# Reshaping a minibinder against the RPRD1A CID domain

Our target was the CID domain of human Regulation of nuclear pre-mRNA domain-containing protein 1A (RPRD1A).

Target sequence: SAFSEAALEKKLSELSNSQQSVQTLSLWLIHHRKHSRPIVTVWERELRKAKPNRKLTFLYLANDVIQNSKRKGPEFTKDFAPVIVEAFKHVSSETDESCKKHLGRVLSIWEERSVYENDVLEQLKQALYGDK

Starting minibinder: MTLLEKLHQELIYVAFAADLDELIERAREARERAEEYLEQIRERGERRAEYLGRRVLRLLERMERAEEEEYEDLDKELVYLVMDVVEEIKRERQ

The two are predicted to dock like this:
Amino acid sequence: SAFSEAALEKKLSELSNSQQSVQTLSLWLIHHRKHSRPIVTVWERELRKAKPNRKLTFLYLANDVIQNSKRKGPEFTKDFAPVIVEAFKHVSSETDESCKKHLGRVLSIWEERSVYENDVLEQLKQALYGDK
Amino acid sequence: MTLLEKLHQELIYVAFAADLDELIERAREARERAEEYLEQIRERGERRAEYLGRRVLRLLERMERAEEEEYEDLDKELVYLVMDVVEEIKRERQ
């Protein structure tokens, strides 16, 4: 289907924590990667509005998009970079210890796969673990 | 996992191929499993699922024989088919 910010807002409101839901939306977003800037903008805005129990799912979506889009182009890796550290910090502060463990696992995978440069990775680790 | 959810999983597997060569190989693998899922769907008499399963199989067969100039169009068709399958899964859950 065609891309629009309204269509994305609706799909994000329907996003659930199931692997099927996350992977399906990820595929649609990667298909529309030419619109990566507005996609990331809407994602960040809707992440902040989302209830705490849905915020981790937004980060799982970002992770899936960032990792799986690399084969199609650099748009999402590039456009998520300026917002991803603050997004990790936001979600970490609003969720429980189980959520932080899940985010820690995401960071380990990103480090192993060199998704982001060490500077960004260290900022992410600080955002997740730095406040004890 | 329902048979439609298994078909969805196969489509996603193919969709995330890194290049044309991997797309073709994943499509062949997915087609073989999808044939088994479609046979089970037909045995259960699920007409809507059977229609979608036939579309899945036909697309995978085309992807298995894909050439470079077809890649982008086949990728778009795959995305649309994924969305149609997901809508049917949602309908089954209601």

Every structure and binding effect here was predicted by a model, and none was measured in an experiment.

## Phe16Trp

We begin in the binder's first helix, where Phe16Trp made predicted affinity fall. Phenylalanine had rested against target Leu27 and Asn68, with a backbone hydrogen bond to Arg71. Tryptophan kept all that and added packing against Ile30 and Arg71, but binder Asp75 lost its salt bridge to target Lys72. Perhaps accommodating the larger ring cost more than it returned.

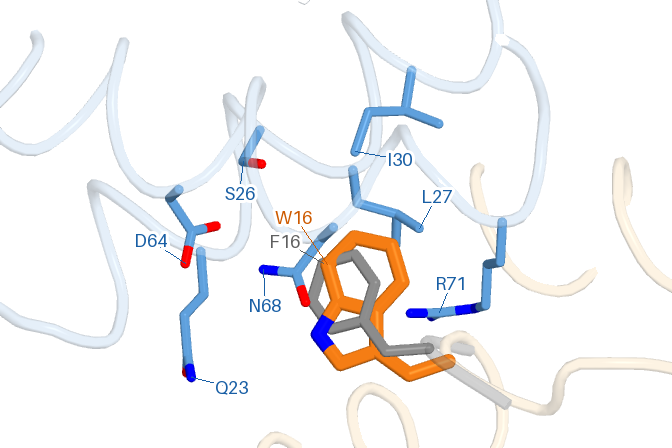
Phe16Trp, with the old side chain gray, the new one orange, and target residues including Leu27, Ile30, Asn68 and Arg71 blue. Only one of the repeated predictions is pictured each time, with dashes for its possible hydrogen bonds; the discussion ignores those that don't recur across predictions.

## Met83Val

With Met83Val, in the fourth helix, the modelled interface deteriorated. Methionine had lain against target Thr24 and Trp28, whereas valine only grazed Ser1 and Trp28. The short, branched side chain probably lacked the necessary reach.

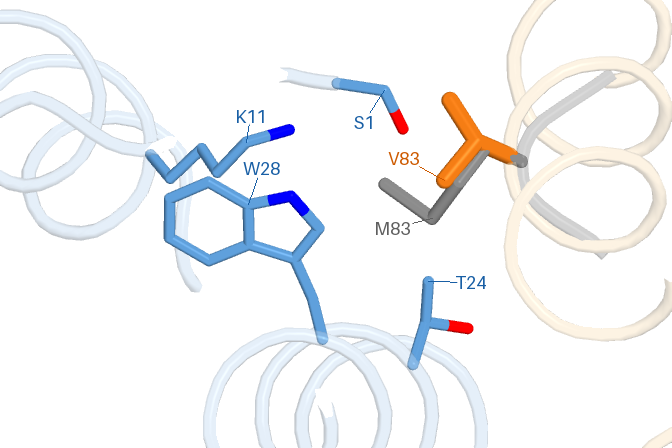
Met83Val beside target Ser1, Lys11, Thr24 and Trp28.

## Val79Asn

One helical turn away, Val79Asn was predicted to be harmful. Valine had touched both Leu27 and His31 on the target, and asparagine held on to His31 alone. A polar amide was presumably a poorer partner for the leucine.

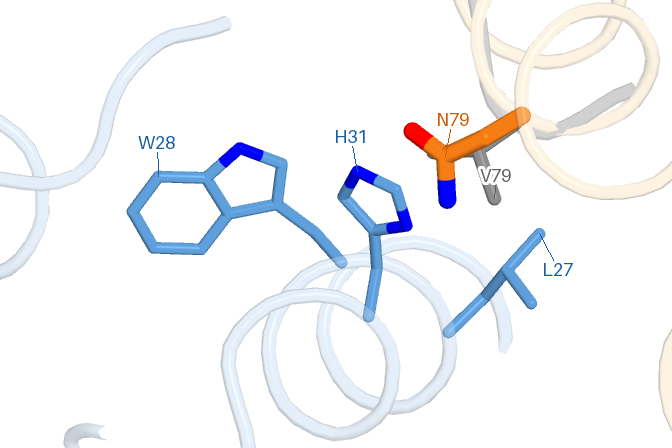
Val79Asn with target Leu27, Trp28 and His31.

## Val79Trp

At the same position, Val79Trp sharply decreased predicted affinity. The binder could no longer be placed reliably, so we had no new contacts to trust. The space valine occupied beside target Leu27 and His31 may have been too small for an indole ring.

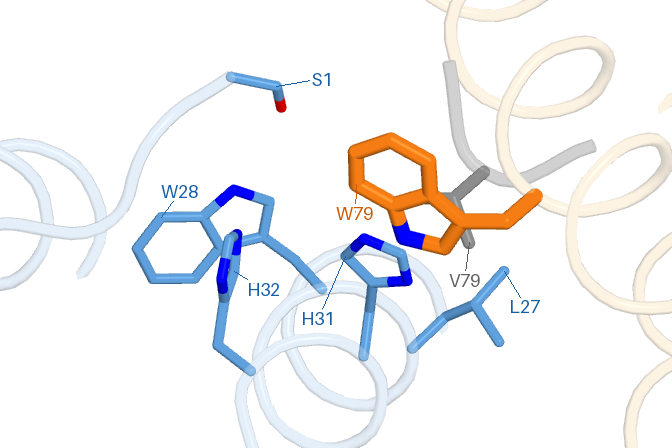
Val79Trp with target residues including Leu27, Trp28, His31 and His32.

## Ala15Asn

Back in the first helix, Ala15Asn was expected to hurt badly. Asparagine kept alanine's contact with target Leu27 and even added a backbone hydrogen bond to Arg71. However, binder Phe16 came away from target Leu27, and binder Lys76 from target His31. The extra bulk may have disturbed a close fit.

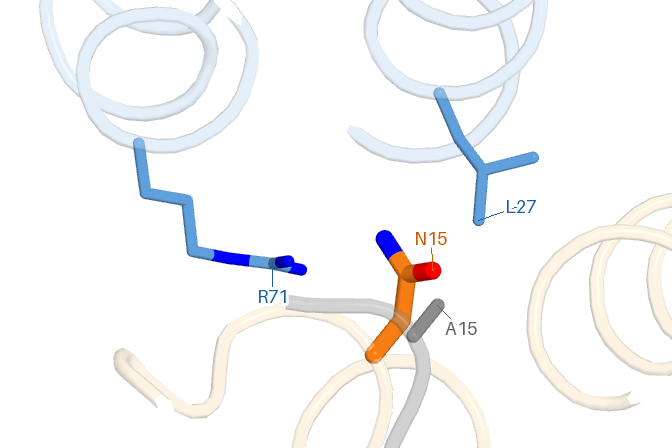
Ala15Asn beside target Leu27 and Arg71.

## Ile12Thr

Ile12Thr, also in the first helix, was predicted to be harmless. Isoleucine had leaned on target Gln23, while threonine met Leu27. Elsewhere, binder Val79 lost its contact with that leucine, and binder Tyr80 gained a hydrogen bond to target Ser1. These exchanges apparently balanced, and the starting design remained the baseline.

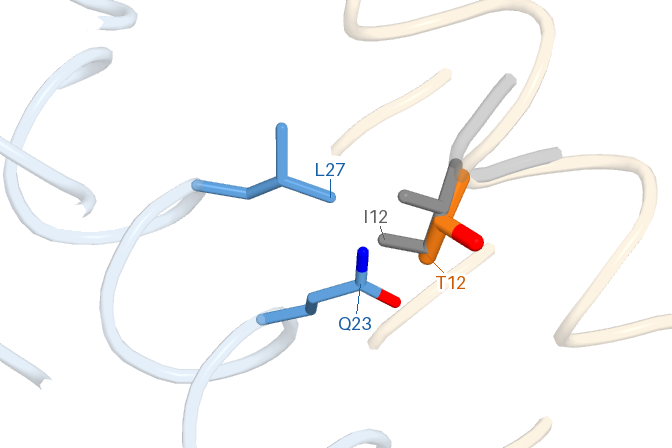
Ile12Thr with target Gln23 and Leu27.

## Asp75Gln/Val82Ala/Glu88Gln

Three fourth-helix replacements, Asp75Gln/Val82Ala/Glu88Gln, left predicted affinity about level and were not kept. Gln75 gave up the salt bridge to target Lys72, Ala82 largely withdrew from target Leu27, and position 88 had no lasting contact either way. New interactions, including a salt bridge from binder Glu22 to target Arg71, may have compensated.

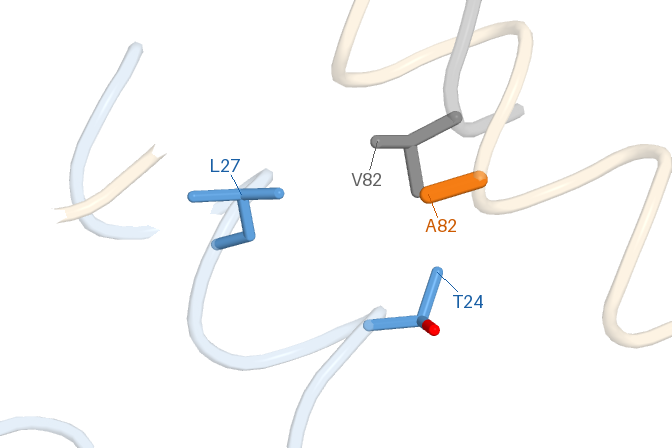
Val82Ala beside target Thr24 and Leu27.

## His8Phe/Glu29Arg/Arg55Lys

The modelled interface held steady under His8Phe/Glu29Arg/Arg55Lys, and the baseline stayed put. In the first helix, phenylalanine preserved histidine's contact with target Gln20 but could not make its hydrogen bond to Thr24. Positions 29 and 55, in the middle helices, never engaged the target consistently. A new salt bridge between binder Glu72 and target Arg33 possibly offset the loss.

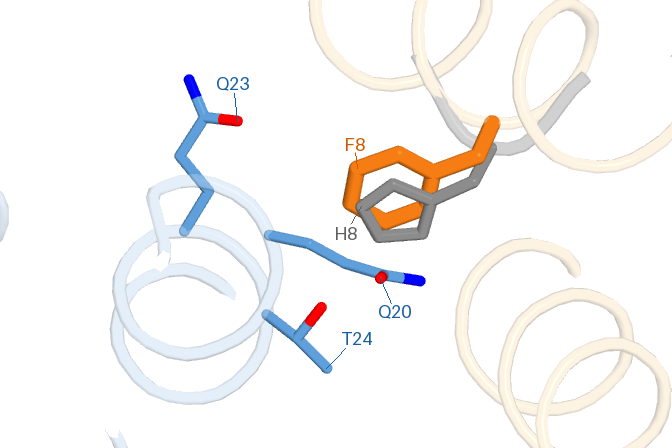
His8Phe with target Gln20, Gln23 and Thr24.

## Ala15Leu

Predicted affinity fell steeply with Ala15Leu. Alanine had nestled against target Leu27, but with leucine no dependable binding arrangement emerged. Recall the asparagine: both a polar and a greasy replacement had now fared very poorly here, which suggested that size was the problem.

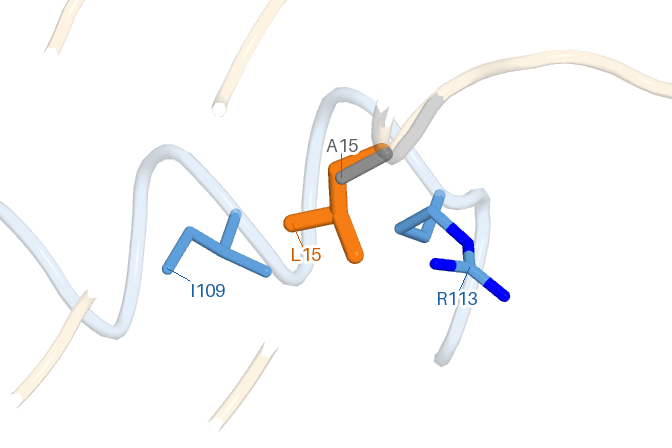
Ala15Leu, with the old binder laid onto the new pose, beside target Ile109 and Arg113.

## Lys90Glu

Near the end of the fourth helix, Lys90Glu increased predicted affinity and became the baseline. Lysine had formed a salt bridge with target Glu14, while glutamate merely brushed Ser16 and Ser21, so the local contacts did not explain the gain.

The binder may instead have settled differently. Its Phe16 reached target Ile30, its Val79 reached Trp28, and its Ala17 made a backbone hydrogen bond to Lys72, although its Asp75 lost the salt bridge to that lysine.

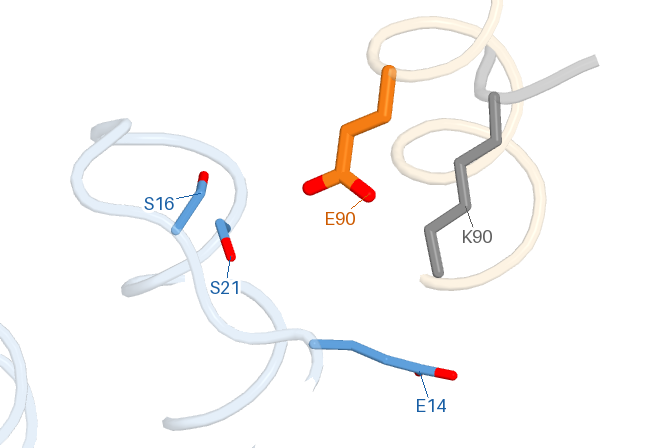
Lys90Glu with target Glu14, Ser16 and Ser21.

## Tyr80Glu

On this new baseline, Tyr80Glu in the fourth helix was expected to hurt. Tyrosine had lain against target Ser1 and hydrogen-bonded to its backbone, whereas glutamate hardly reached it. Binder Val79 and Ala17 also lost their newly acquired contacts, which may have contributed.

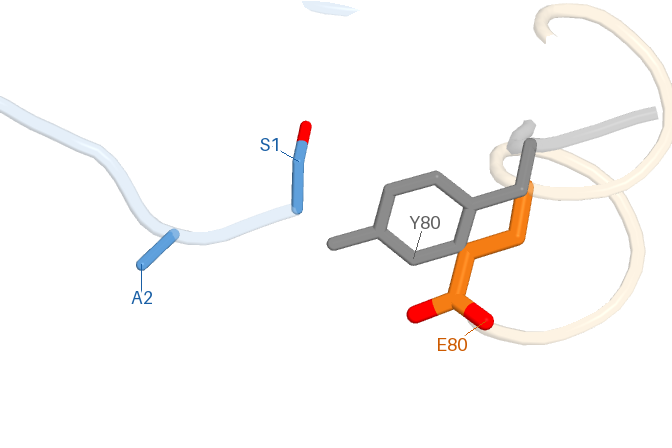
Tyr80Glu beside target Ser1 and Ala2.

## Ile12Ser/Val82Met/Met83Gln

In the next round, Ile12Ser/Val82Met/Met83Gln, the modelled interface deteriorated severely. Ser12 retained little of isoleucine's contact with target Gln23, and Met82 kept target Leu27 but lost Thr24. Gln83 traded target Trp28 for Thr24 and a hydrogen bond to Lys11. Lost nonpolar packing was a plausible cause, though no single replacement could be blamed.

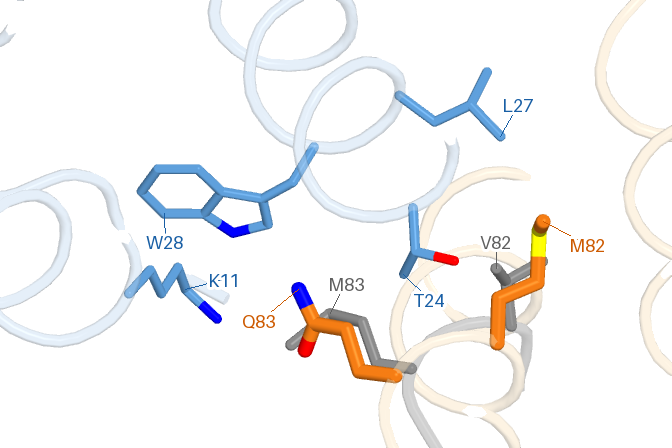
Val82Met/Met83Gln with target Lys11, Thr24, Leu27 and Trp28.

## Glu5Tyr

Glu5Tyr, early in the first helix, was predicted to be very harmful. Glutamate had only skimmed target Gln20, and tyrosine pressed against it. Meanwhile, binder Ile12 lost target Gln23 and binder Val82 lost target Thr24, so the ring may have gained its contact at their expense.

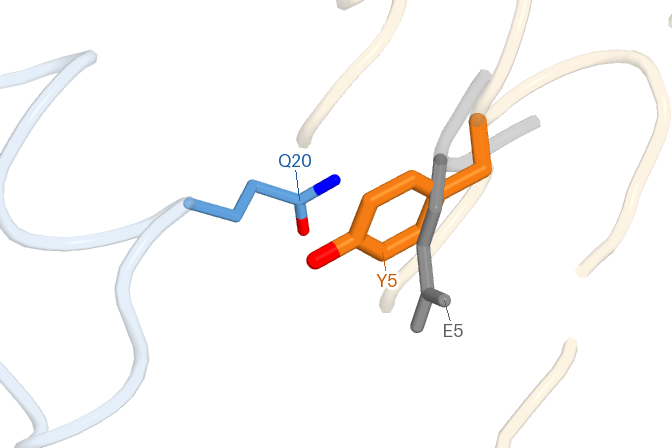
Glu5Tyr beside target Gln20.

## Glu5Thr

With Glu5Thr, predicted affinity decreased, though less steeply. Threonine scarcely met target Gln20, just like glutamate, and the mixed gains and losses elsewhere offered no clear explanation. Notice that both replacements removed a negative charge, which hinted at a longer-range electrostatic role for Glu5. The baseline still carried only Lys90Glu.

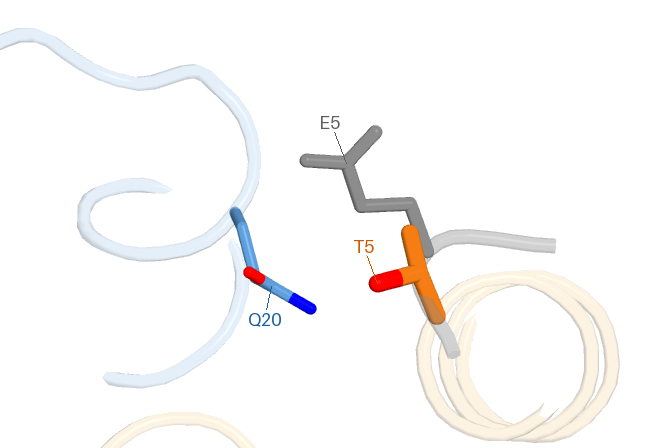
Glu5Thr beside target Gln20.

## Val86Leu

Val86Leu, in the fourth helix, improved the modelled interface and joined the baseline. Leucine retained valine's contacts with target Gln20 and Thr24 and extended to Ser21, with no contacts changing elsewhere. One extra carbon seemed to fill available space without crowding the neighbors.

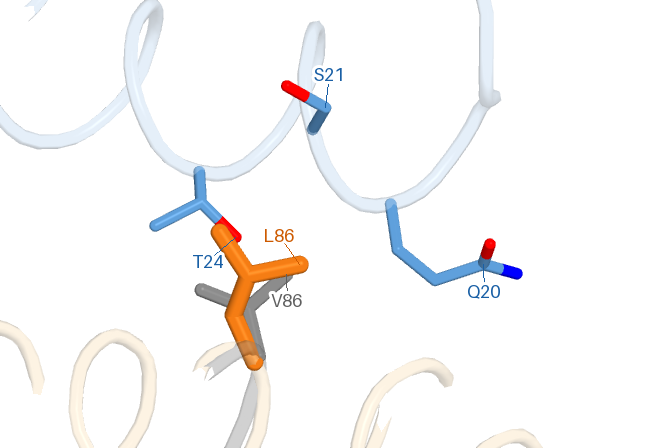
Val86Leu with target Gln20, Ser21 and Thr24.

## Tyr80Glu/Val82Ala/Met83Glu

Predicted affinity rose slightly with Tyr80Glu/Val82Ala/Met83Glu, and all three were kept. Glu80 preserved the hydrogen bond to the backbone of target Ser1 without tyrosine's packing, and Ala82 drew back from target Thr24 and Leu27. Glu83 stayed against Thr24 and added a salt bridge to target Lys11, while binder Asp75 regained its bridge to target Lys72.

Those charge pairs may have outweighed the lost packing. Tyr80Glu alone had been predicted to hurt an earlier baseline, but this round could not separate the three contributions.

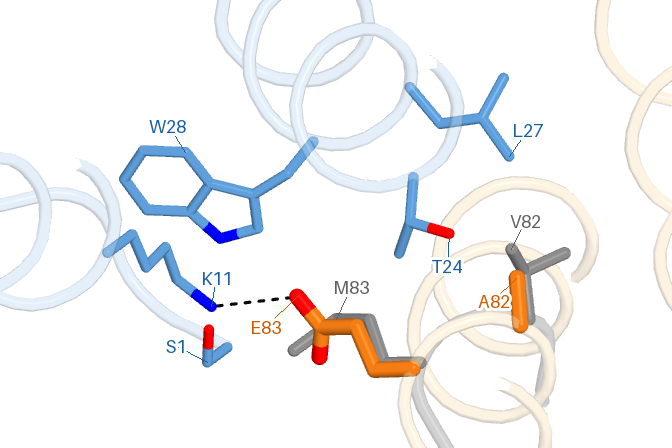
Val82Ala/Met83Glu with target Ser1, Lys11, Thr24, Leu27 and Trp28.

## What this target wants from a binder

The best design carried Tyr80Glu/Val82Ala/Met83Glu/Val86Leu/Lys90Glu, and its predicted affinity stood far above that of the starting design.

Final minibinder: MTLLEKLHQELIYVAFAADLDELIERAREARERAEEYLEQIRERGERRAEYLGRRVLRLLERMERAEEEEYEDLDKELVELAEDVLEEIERERQ

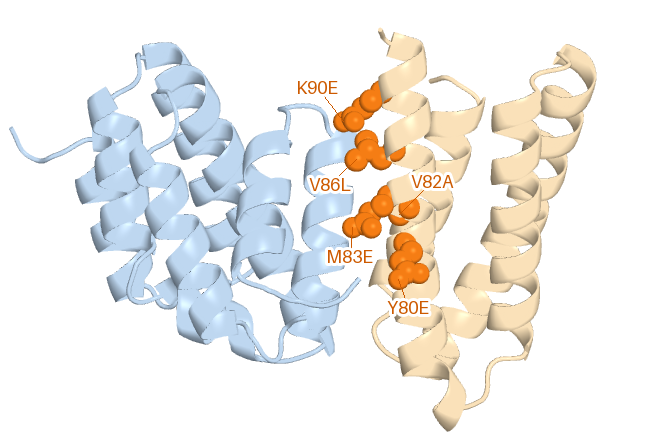
The final complex, with the target pale blue, the binder pale orange, and side chains that differ from the start as orange spheres.

The predictions favored a nonpolar cluster around target Leu27, supplied by binder Ile12, Ala15, Phe16 and Val79. Fit seemed to matter more than bulk: alanine was preferred at 15, phenylalanine over tryptophan at 16, and a compact hydrophobic residue at 79, while position 12 tolerated threonine. Extra size paid off at 86, where leucine spanned target Gln20, Ser21 and Thr24.

Around that cluster, the predictions favored glutamate at binder positions 5 and 90, for reasons the contacts left unclear. Position 83 appeared to need reach, and glutamate there paired with target Lys11, although it was never tested alone. Binder Glu22 and Asp75 likewise offered acidic partners to target Arg71 and Lys72.

The changes to avoid, by these predictions, were larger residues at 15, a polar or bulky one at 79, a short one at 83, and the loss of Glu5 or, on its own, Tyr80. A new contact at the replaced position was never a guarantee of a better modelled interface.